A binder for YmcA, a cell fate regulator from Bacilli, faces a mixed chemical problem. The site is largely helical, with leucine, isoleucine and valine side chains lying among amides, tyrosines and charged groups. Covering the nonpolar surface releases water, but any polar group buried along with it needs a new partner.

Target sequence: MEKFEPEVTAALNELTNALAENEIVKDYRKIALKVANNSRLQELEEKIKAAQQEAVQFAHYGKPEAEKAALAAANEYTREYENHPLVLAYREKLTLANDLLHFITENISQEVNQTVENLADQAKED

Starting minibinder, 64 residues: SVMLASLIKIFGEEAGKDLYEATMATSPNPEEFFIELFAAYLYKKTGKEYSPEVVEEIIEEEVQ

Computed backbone of the complex, before any changes:
Amino acid sequence: MEKFEPEVTAALNELTNALAENEIVKDYRKIALKVANNSRLQELEEKIKAAQQEAVQFAHYGKPEAEKAALAAANEYTREYENHPLVLAYREKLTLANDLLHFITENISQEVNQTVENLADQAKED
Amino acid sequence: SVMLASLIKIFGEEAGKDLYEATMATSPNPEEFFIELFAAYLYKKTGKEYSPEVVEEIIEEEVQ
């Protein structure tokens, strides 16, 4: 026997699928994949880590000028990462997804249910 | 938490965690409202009222 009644499982799958079909949700998921798979962003992440590790080593061995240079390099790589067009788009889509969750959670009751269904239906017809 | 696990399932580990953190930073009780959303939807579809504890257990089962 299943742990819960089939109609409960079906309702939760329906809600989850409706959220997954929402255009704001889909846009955030798509941009997140683009950021994760971008080779320059991956390279920048590695360079930031490497420069920060060098700074720790230079500090440990009492080399403050080399430490400063390593931190400056890390900061420059971080600036390039944060200003990358994909990262800017990711942050915009993250904000929209967060706003959607706030809107849904603030409208608990019949209106919340109707809002989620309307968003899912609209996404499918586009 | 069930909210974090749900967001990771929907968006992937990194994007789900980022969204979870953003929601936690901008709302006083986002996990409670998340559970209430599912409870309201279940009531709408089944006509049955489920306690928050039961709803949380149901979500955990579906996320796994």

All structures and binding outcomes here were predicted, with no affinity measurements behind them. Each design made one or more swaps in the incumbent, the best binder up to that point, and was compared with it.

## Design 1: Glu36→His

Under Glu36→His, predicted affinity for the target went down. Glu36, in the binder's third helix, had rested against target Ile108. The variant could not be placed reliably, so it remained unclear whether the lost charge or the ring's shape was responsible.

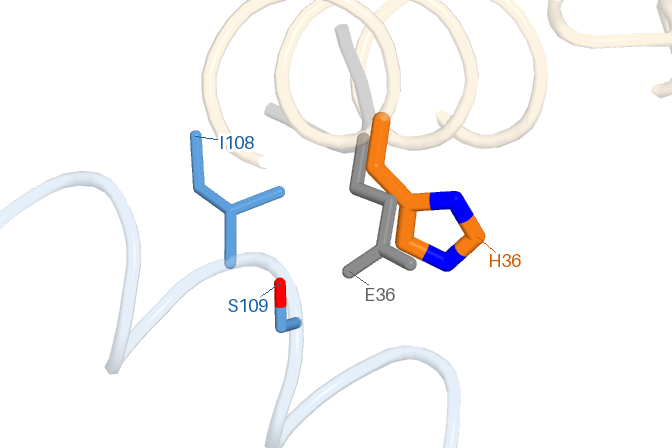
Glu36→His beside target Ile108 and Ser109, with the old side chain gray, the new one orange and target residues blue. The close-ups each come from a single predicted structure, whose polar contacts are dashed; the description keeps to bonds found in a majority of the models.

## Design 2: Ala15→Ile + Phe33→Thr + Lys48→Arg

With Ala15→Ile + Phe33→Thr + Lys48→Arg, modelled binding worsened. Binder Ala15 had met target Tyr28 through packing and a backbone hydrogen bond, Phe33 had covered target Thr105, and Lys48 had paired with target Glu5 and Glu7. Isoleucine may have crowded the tyrosine, but no dependable structure emerged and no swap could be blamed alone.

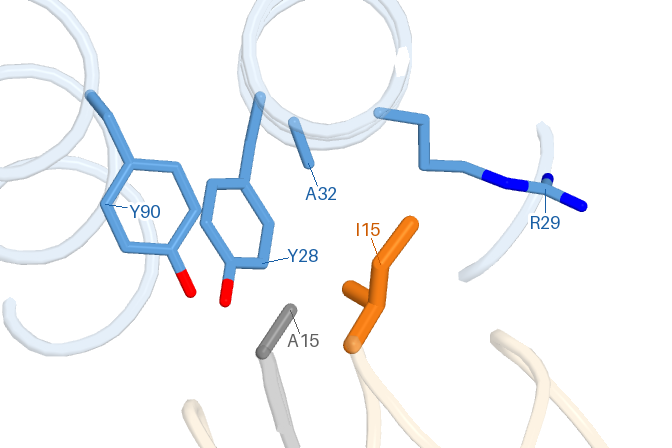
Ala15→Ile with target Tyr28, Arg29, Ala32 and Tyr90.

## Design 3: Leu37→Tyr

The computed grip of the Leu37→Tyr variant tightened, and it became the incumbent. From the third helix, leucine had reached only target Ile104, whereas tyrosine also met Leu15, Thr105 and Ile108. The broader ring probably filled the space between target helices more completely. Nearby, binder Tyr41 left target Glu14 and hydrogen-bonded to the backbone of target Ala11.

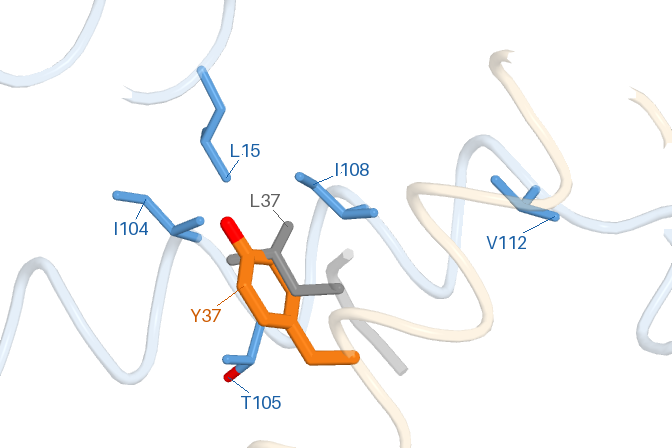
Leu37→Tyr among target Leu15, Ile104, Thr105 and Ile108.

## Design 4: Leu19→Thr + Thr26→His + Tyr43→Gln

Leu19→Thr + Thr26→His + Tyr43→Gln strongly disfavored predicted binding. In the binder's second helix, Leu19 had nestled among target Tyr28, Leu94, Ala97 and Asn98, and Thr26 had hydrogen-bonded to that asparagine. Binder Tyr43 had no persistent contact. Lost packing or a disturbed hydrogen bond could explain the result, though the new arrangement was unresolved.

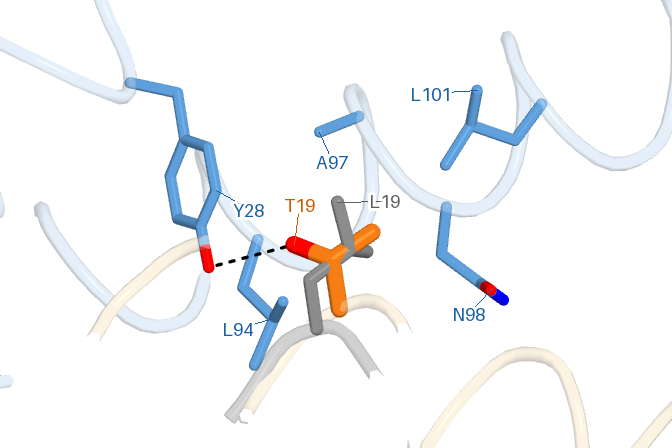
Leu19→Thr with target Tyr28, Leu94, Ala97 and Asn98.

## Design 5: Asp18→Arg

Asp18→Arg was predicted to be highly destabilizing for binding. Binder Asp18 had lain against target Tyr90 and hydrogen-bonded to it. No trustworthy complex was obtained, but a long, positive arginine would be a poor substitute for a short hydrogen-bond acceptor.

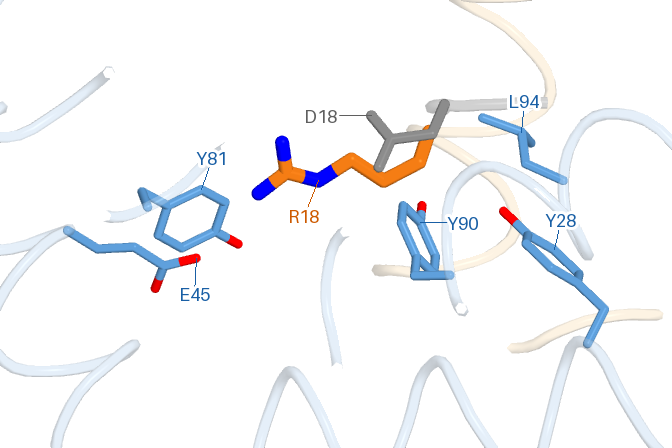
Asp18→Arg near target Tyr28, Tyr90 and Leu94.

## Design 6: Ile58→Trp

Under Ile58→Trp, expected affinity fell sharply. Ile58, in the binder's fourth helix, had fitted against target Phe4 and Val8. The indole may have been too bulky for that space, although the model was too uncertain to show a clash.

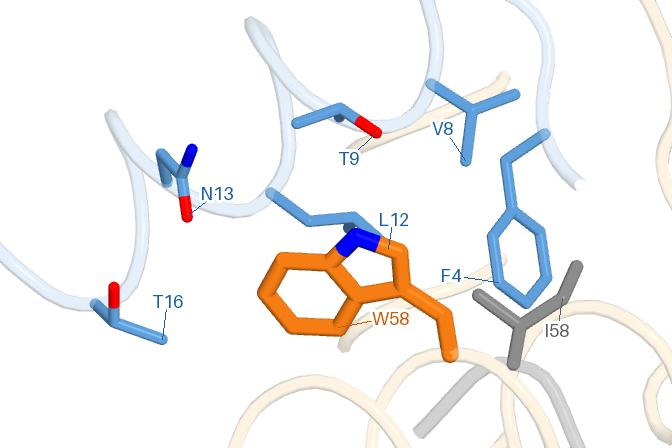
Ile58→Trp beside target Phe4, Val8 and Leu12.

## Design 7: Phe11→Met + Asp18→Val + Tyr43→Phe

With Phe11→Met + Asp18→Val + Tyr43→Phe, computed binding worsened greatly, and the new contacts could not be assigned. Binder Phe11 had touched target Val25, Tyr28 and Arg29, while Tyr43 lacked a steady partner. Valine could not reproduce the hydrogen bond from binder Asp18 to target Tyr90, a plausible cause in view of Design 5, but not one isolated here.

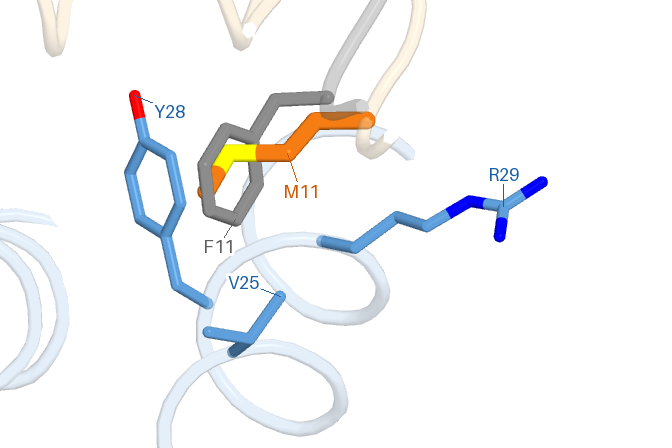
Phe11→Met with target Val25, Tyr28 and Arg29.

## Design 8: Leu42→Ala + Tyr43→Phe + Ile58→Glu

The modelled grip of the Leu42→Ala + Tyr43→Phe + Ile58→Glu variant loosened markedly. Binder Leu42 had covered target Leu12, and binder Ile58 had covered target Phe4 and Val8. Shortening one and charging the other probably left this nonpolar patch poorly matched, though no reliable structure confirmed it.

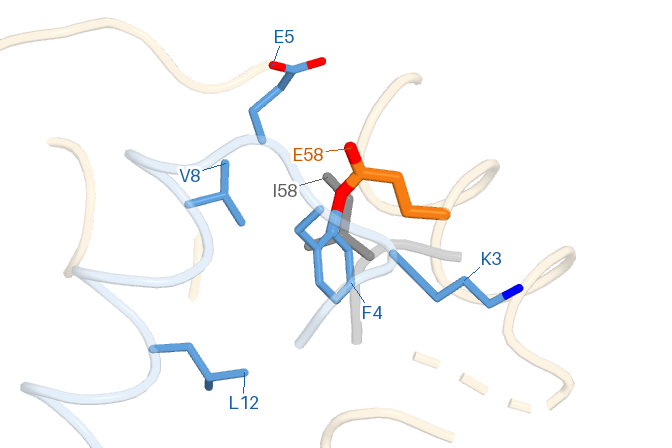
Ile58→Glu near target Phe4, Glu5, Val8 and Leu12.

## Design 9: Thr26→Asn

Thr26→Asn strongly disfavored predicted binding. Binder Thr26 had hydrogen-bonded to target Asn98, and the variant found no well-defined position on the target. Polarity alone seemed insufficient, perhaps because an amide differs from a hydroxyl in reach and direction.

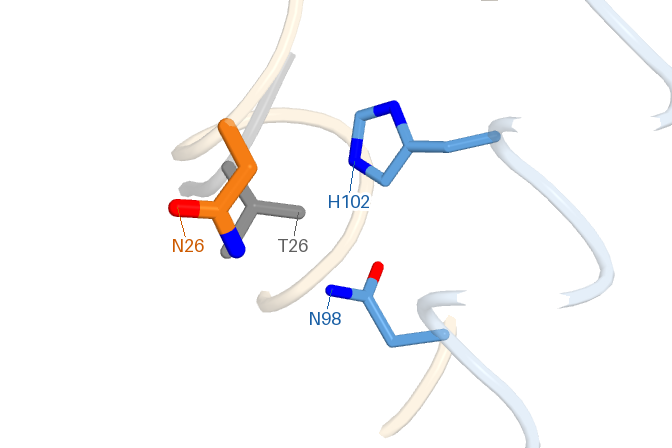
Thr26→Asn beside target Asn98 and His102.

## Design 10: Phe11→Ala

Phe11→Ala was roughly neutral for computed binding and was not carried forward. Alanine, in the binder's first helix, kept contact with target Tyr28 but lost Val25 and Arg29. Binder Ile10 gained packing against target Leu19 and Ala20, which may have compensated. Elsewhere, binder Tyr41 lost its hydrogen bond to target Ala11, and binder Lys48 its salt bridge to target Glu7.

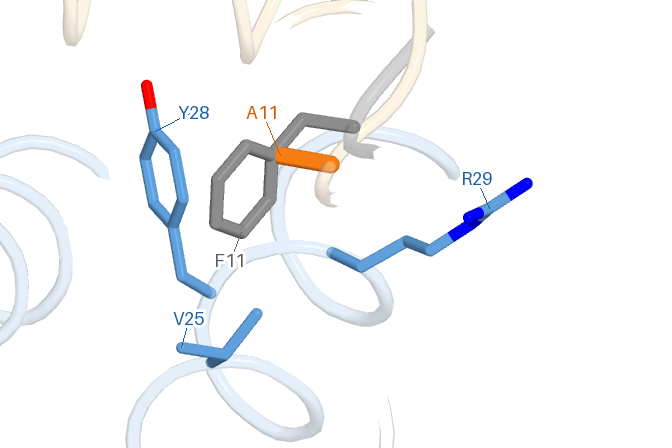
Phe11→Ala with target Val25, Tyr28 and Arg29.

## Design 11: Leu19→Glu + Tyr43→Asn + Tyr50→Met

Under Leu19→Glu + Tyr43→Asn + Tyr50→Met, predicted affinity dropped steeply. Binder Leu19 had occupied the largely nonpolar patch around target Leu94 and Ala97, and the binder's loop residue Tyr50 had leaned on target Val8. Burying a carboxylate at position 19 would likely be costly, but the variant's placement was uncertain and the other swaps may have contributed.

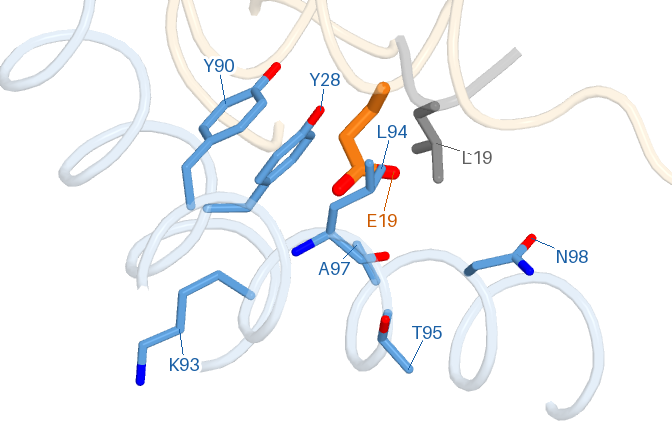
Leu19→Glu, laid onto the incumbent's pose, with target Tyr28, Leu94, Ala97 and Asn98.

## Design 12: Lys44→Arg

With Lys44→Arg, modelled binding held about level, and the incumbent stayed. Both side chains formed a salt bridge from the third helix to target Glu111, suggesting that either positive group could serve.

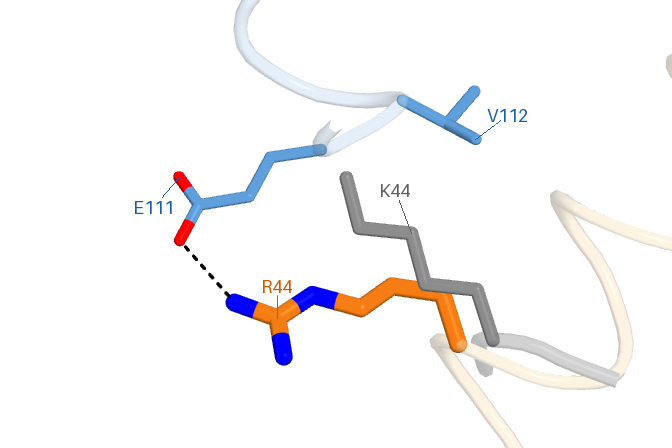
Lys44→Arg beside target Glu111 and Val112.

## Design 13: Thr23→Ile

The predicted grip of the Thr23→Ile variant loosened greatly. Binder Thr23 had hydrogen-bonded to target Asn98. Isoleucine kept the branching but replaced the hydroxyl with a larger, nonpolar group. Its contacts were undetermined, so crowding and loss of the polar partner both remained possible causes.

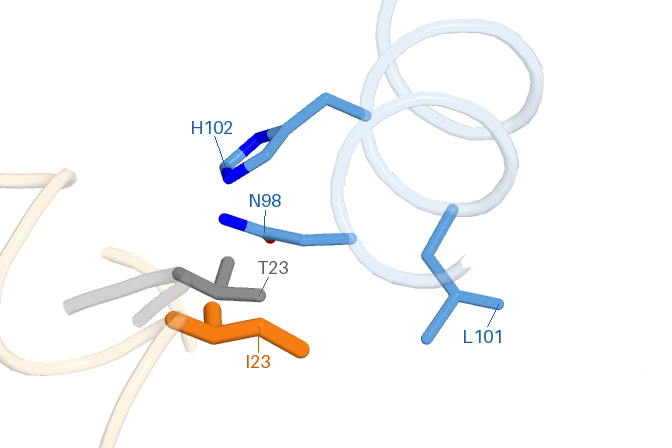
Thr23→Ile near target Asn98, Leu101 and His102.

## Design 14: Glu62→Phe

Glu62→Phe strongly favored computed binding and joined Tyr37 in the new incumbent. Glutamate, in the fourth helix, had lain against target Leu12, whereas phenylalanine contacted both Leu12 and Asn13. An aromatic face was probably a better cover for the leucine than a charged side chain that prefers water.

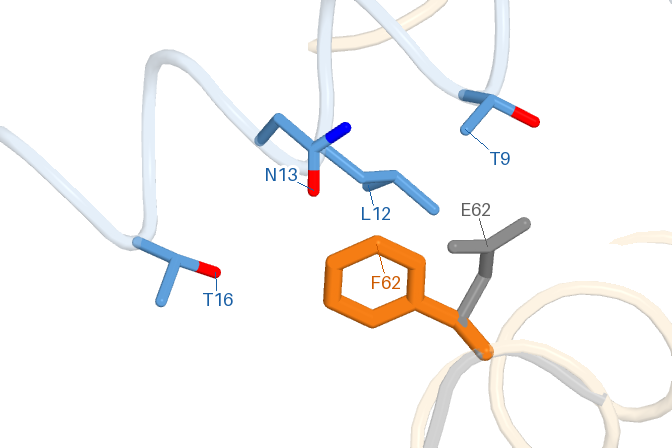
Glu62→Phe with target Thr9, Leu12, Asn13 and Thr16.

## Design 15: Leu7→Ile + Thr26→Ile + Glu36→Leu

Leu7→Ile + Thr26→Ile + Glu36→Leu was predicted to be severely destabilizing for binding, and gave no credible complex. In the incumbent, Leu7 had touched target Leu101, Thr26 had bonded to target Asn98, and Glu36 had no lasting contact. Removal of the hydroxyl was a reasonable suspect after Design 9, although the effects could not be separated.

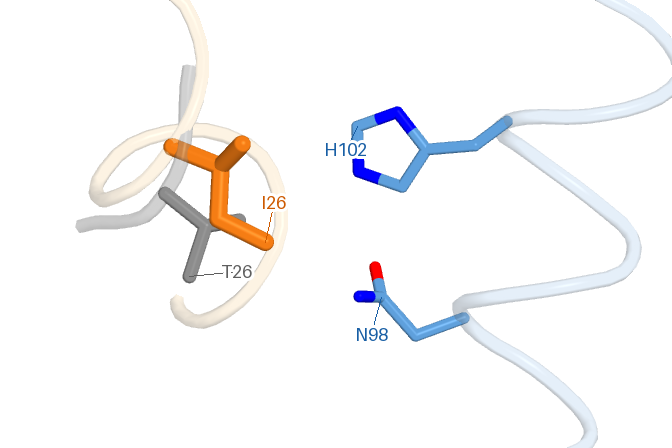
Thr26→Ile beside target Asn98 and His102.

## Design 16: Thr23→Ser + Phe33→Arg + Tyr37→Phe

Under Thr23→Ser + Phe33→Arg + Tyr37→Phe, predicted affinity went up, and all three swaps were kept. Binder Ser23 stayed linked to target Asn98, now through a backbone hydrogen bond. Arg33 only grazed target Thr105 and Glu106, where phenylalanine had rested on Thr105. Binder Phe37 met target Leu15, Ile104, Thr105 and Ile108, whereas the incumbent's tyrosine had by then contacted just the isoleucines. The ring may have seated better without its hydroxyl, but no swap could be credited alone.

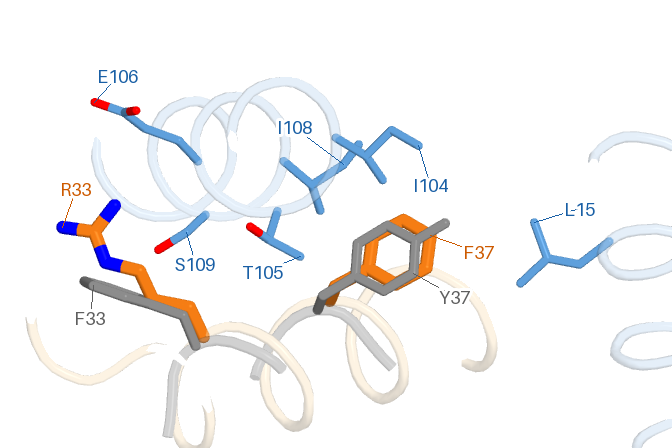
Tyr37→Phe and Phe33→Arg with target Leu15, Ile104, Thr105, Glu106 and Ile108.

## What the predictions favored

Design 16 was the best overall, with far better predicted binding than the start and a confidently modelled interface. It differed from the start by Thr23→Ser + Phe33→Arg + Leu37→Phe + Glu62→Phe.

Final sequence: SVMLASLIKIFGEEAGKDLYEASMATSPNPEERFIEFFAAYLYKKTGKEYSPEVVEEIIEEFVQ

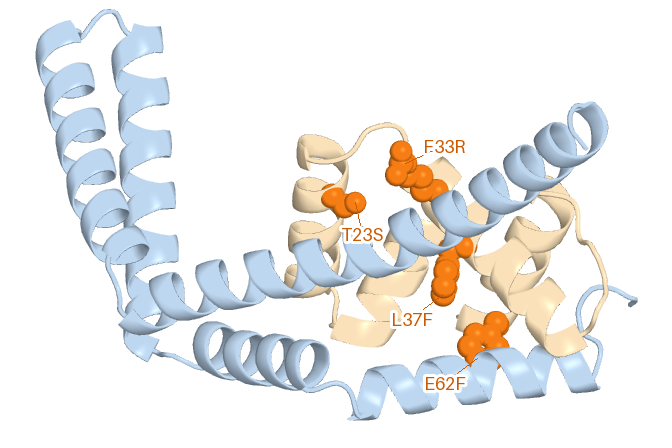
The final complex, with the target pale blue, the binder pale orange and side chains that differ from the start as orange spheres.

The predictions favored aromatic rings at binder position 37, against target Leu15, Ile104 and Ile108, and at position 62, over target Phe4, Leu12 and Asn13. They also supported keeping medium-sized aliphatic side chains: binder Ile58 by target Val8 and, on the evidence of combined swaps only, binder Leu19 by target Leu94 and binder Leu42 by target Leu12.

The polar positions appeared to need short, well-placed groups: aspartate at binder position 18 for target Tyr90, and serine or threonine at 23 with threonine at 26 for target Asn98. There was more freedom at binder position 11, which tolerated alanine, and at 44, which accepted arginine. The predictions argued against reversing the charge at 18, exchanging the hydroxyl residues at 23 and 26 for larger side chains, and placing histidine at 36 or tryptophan at 58.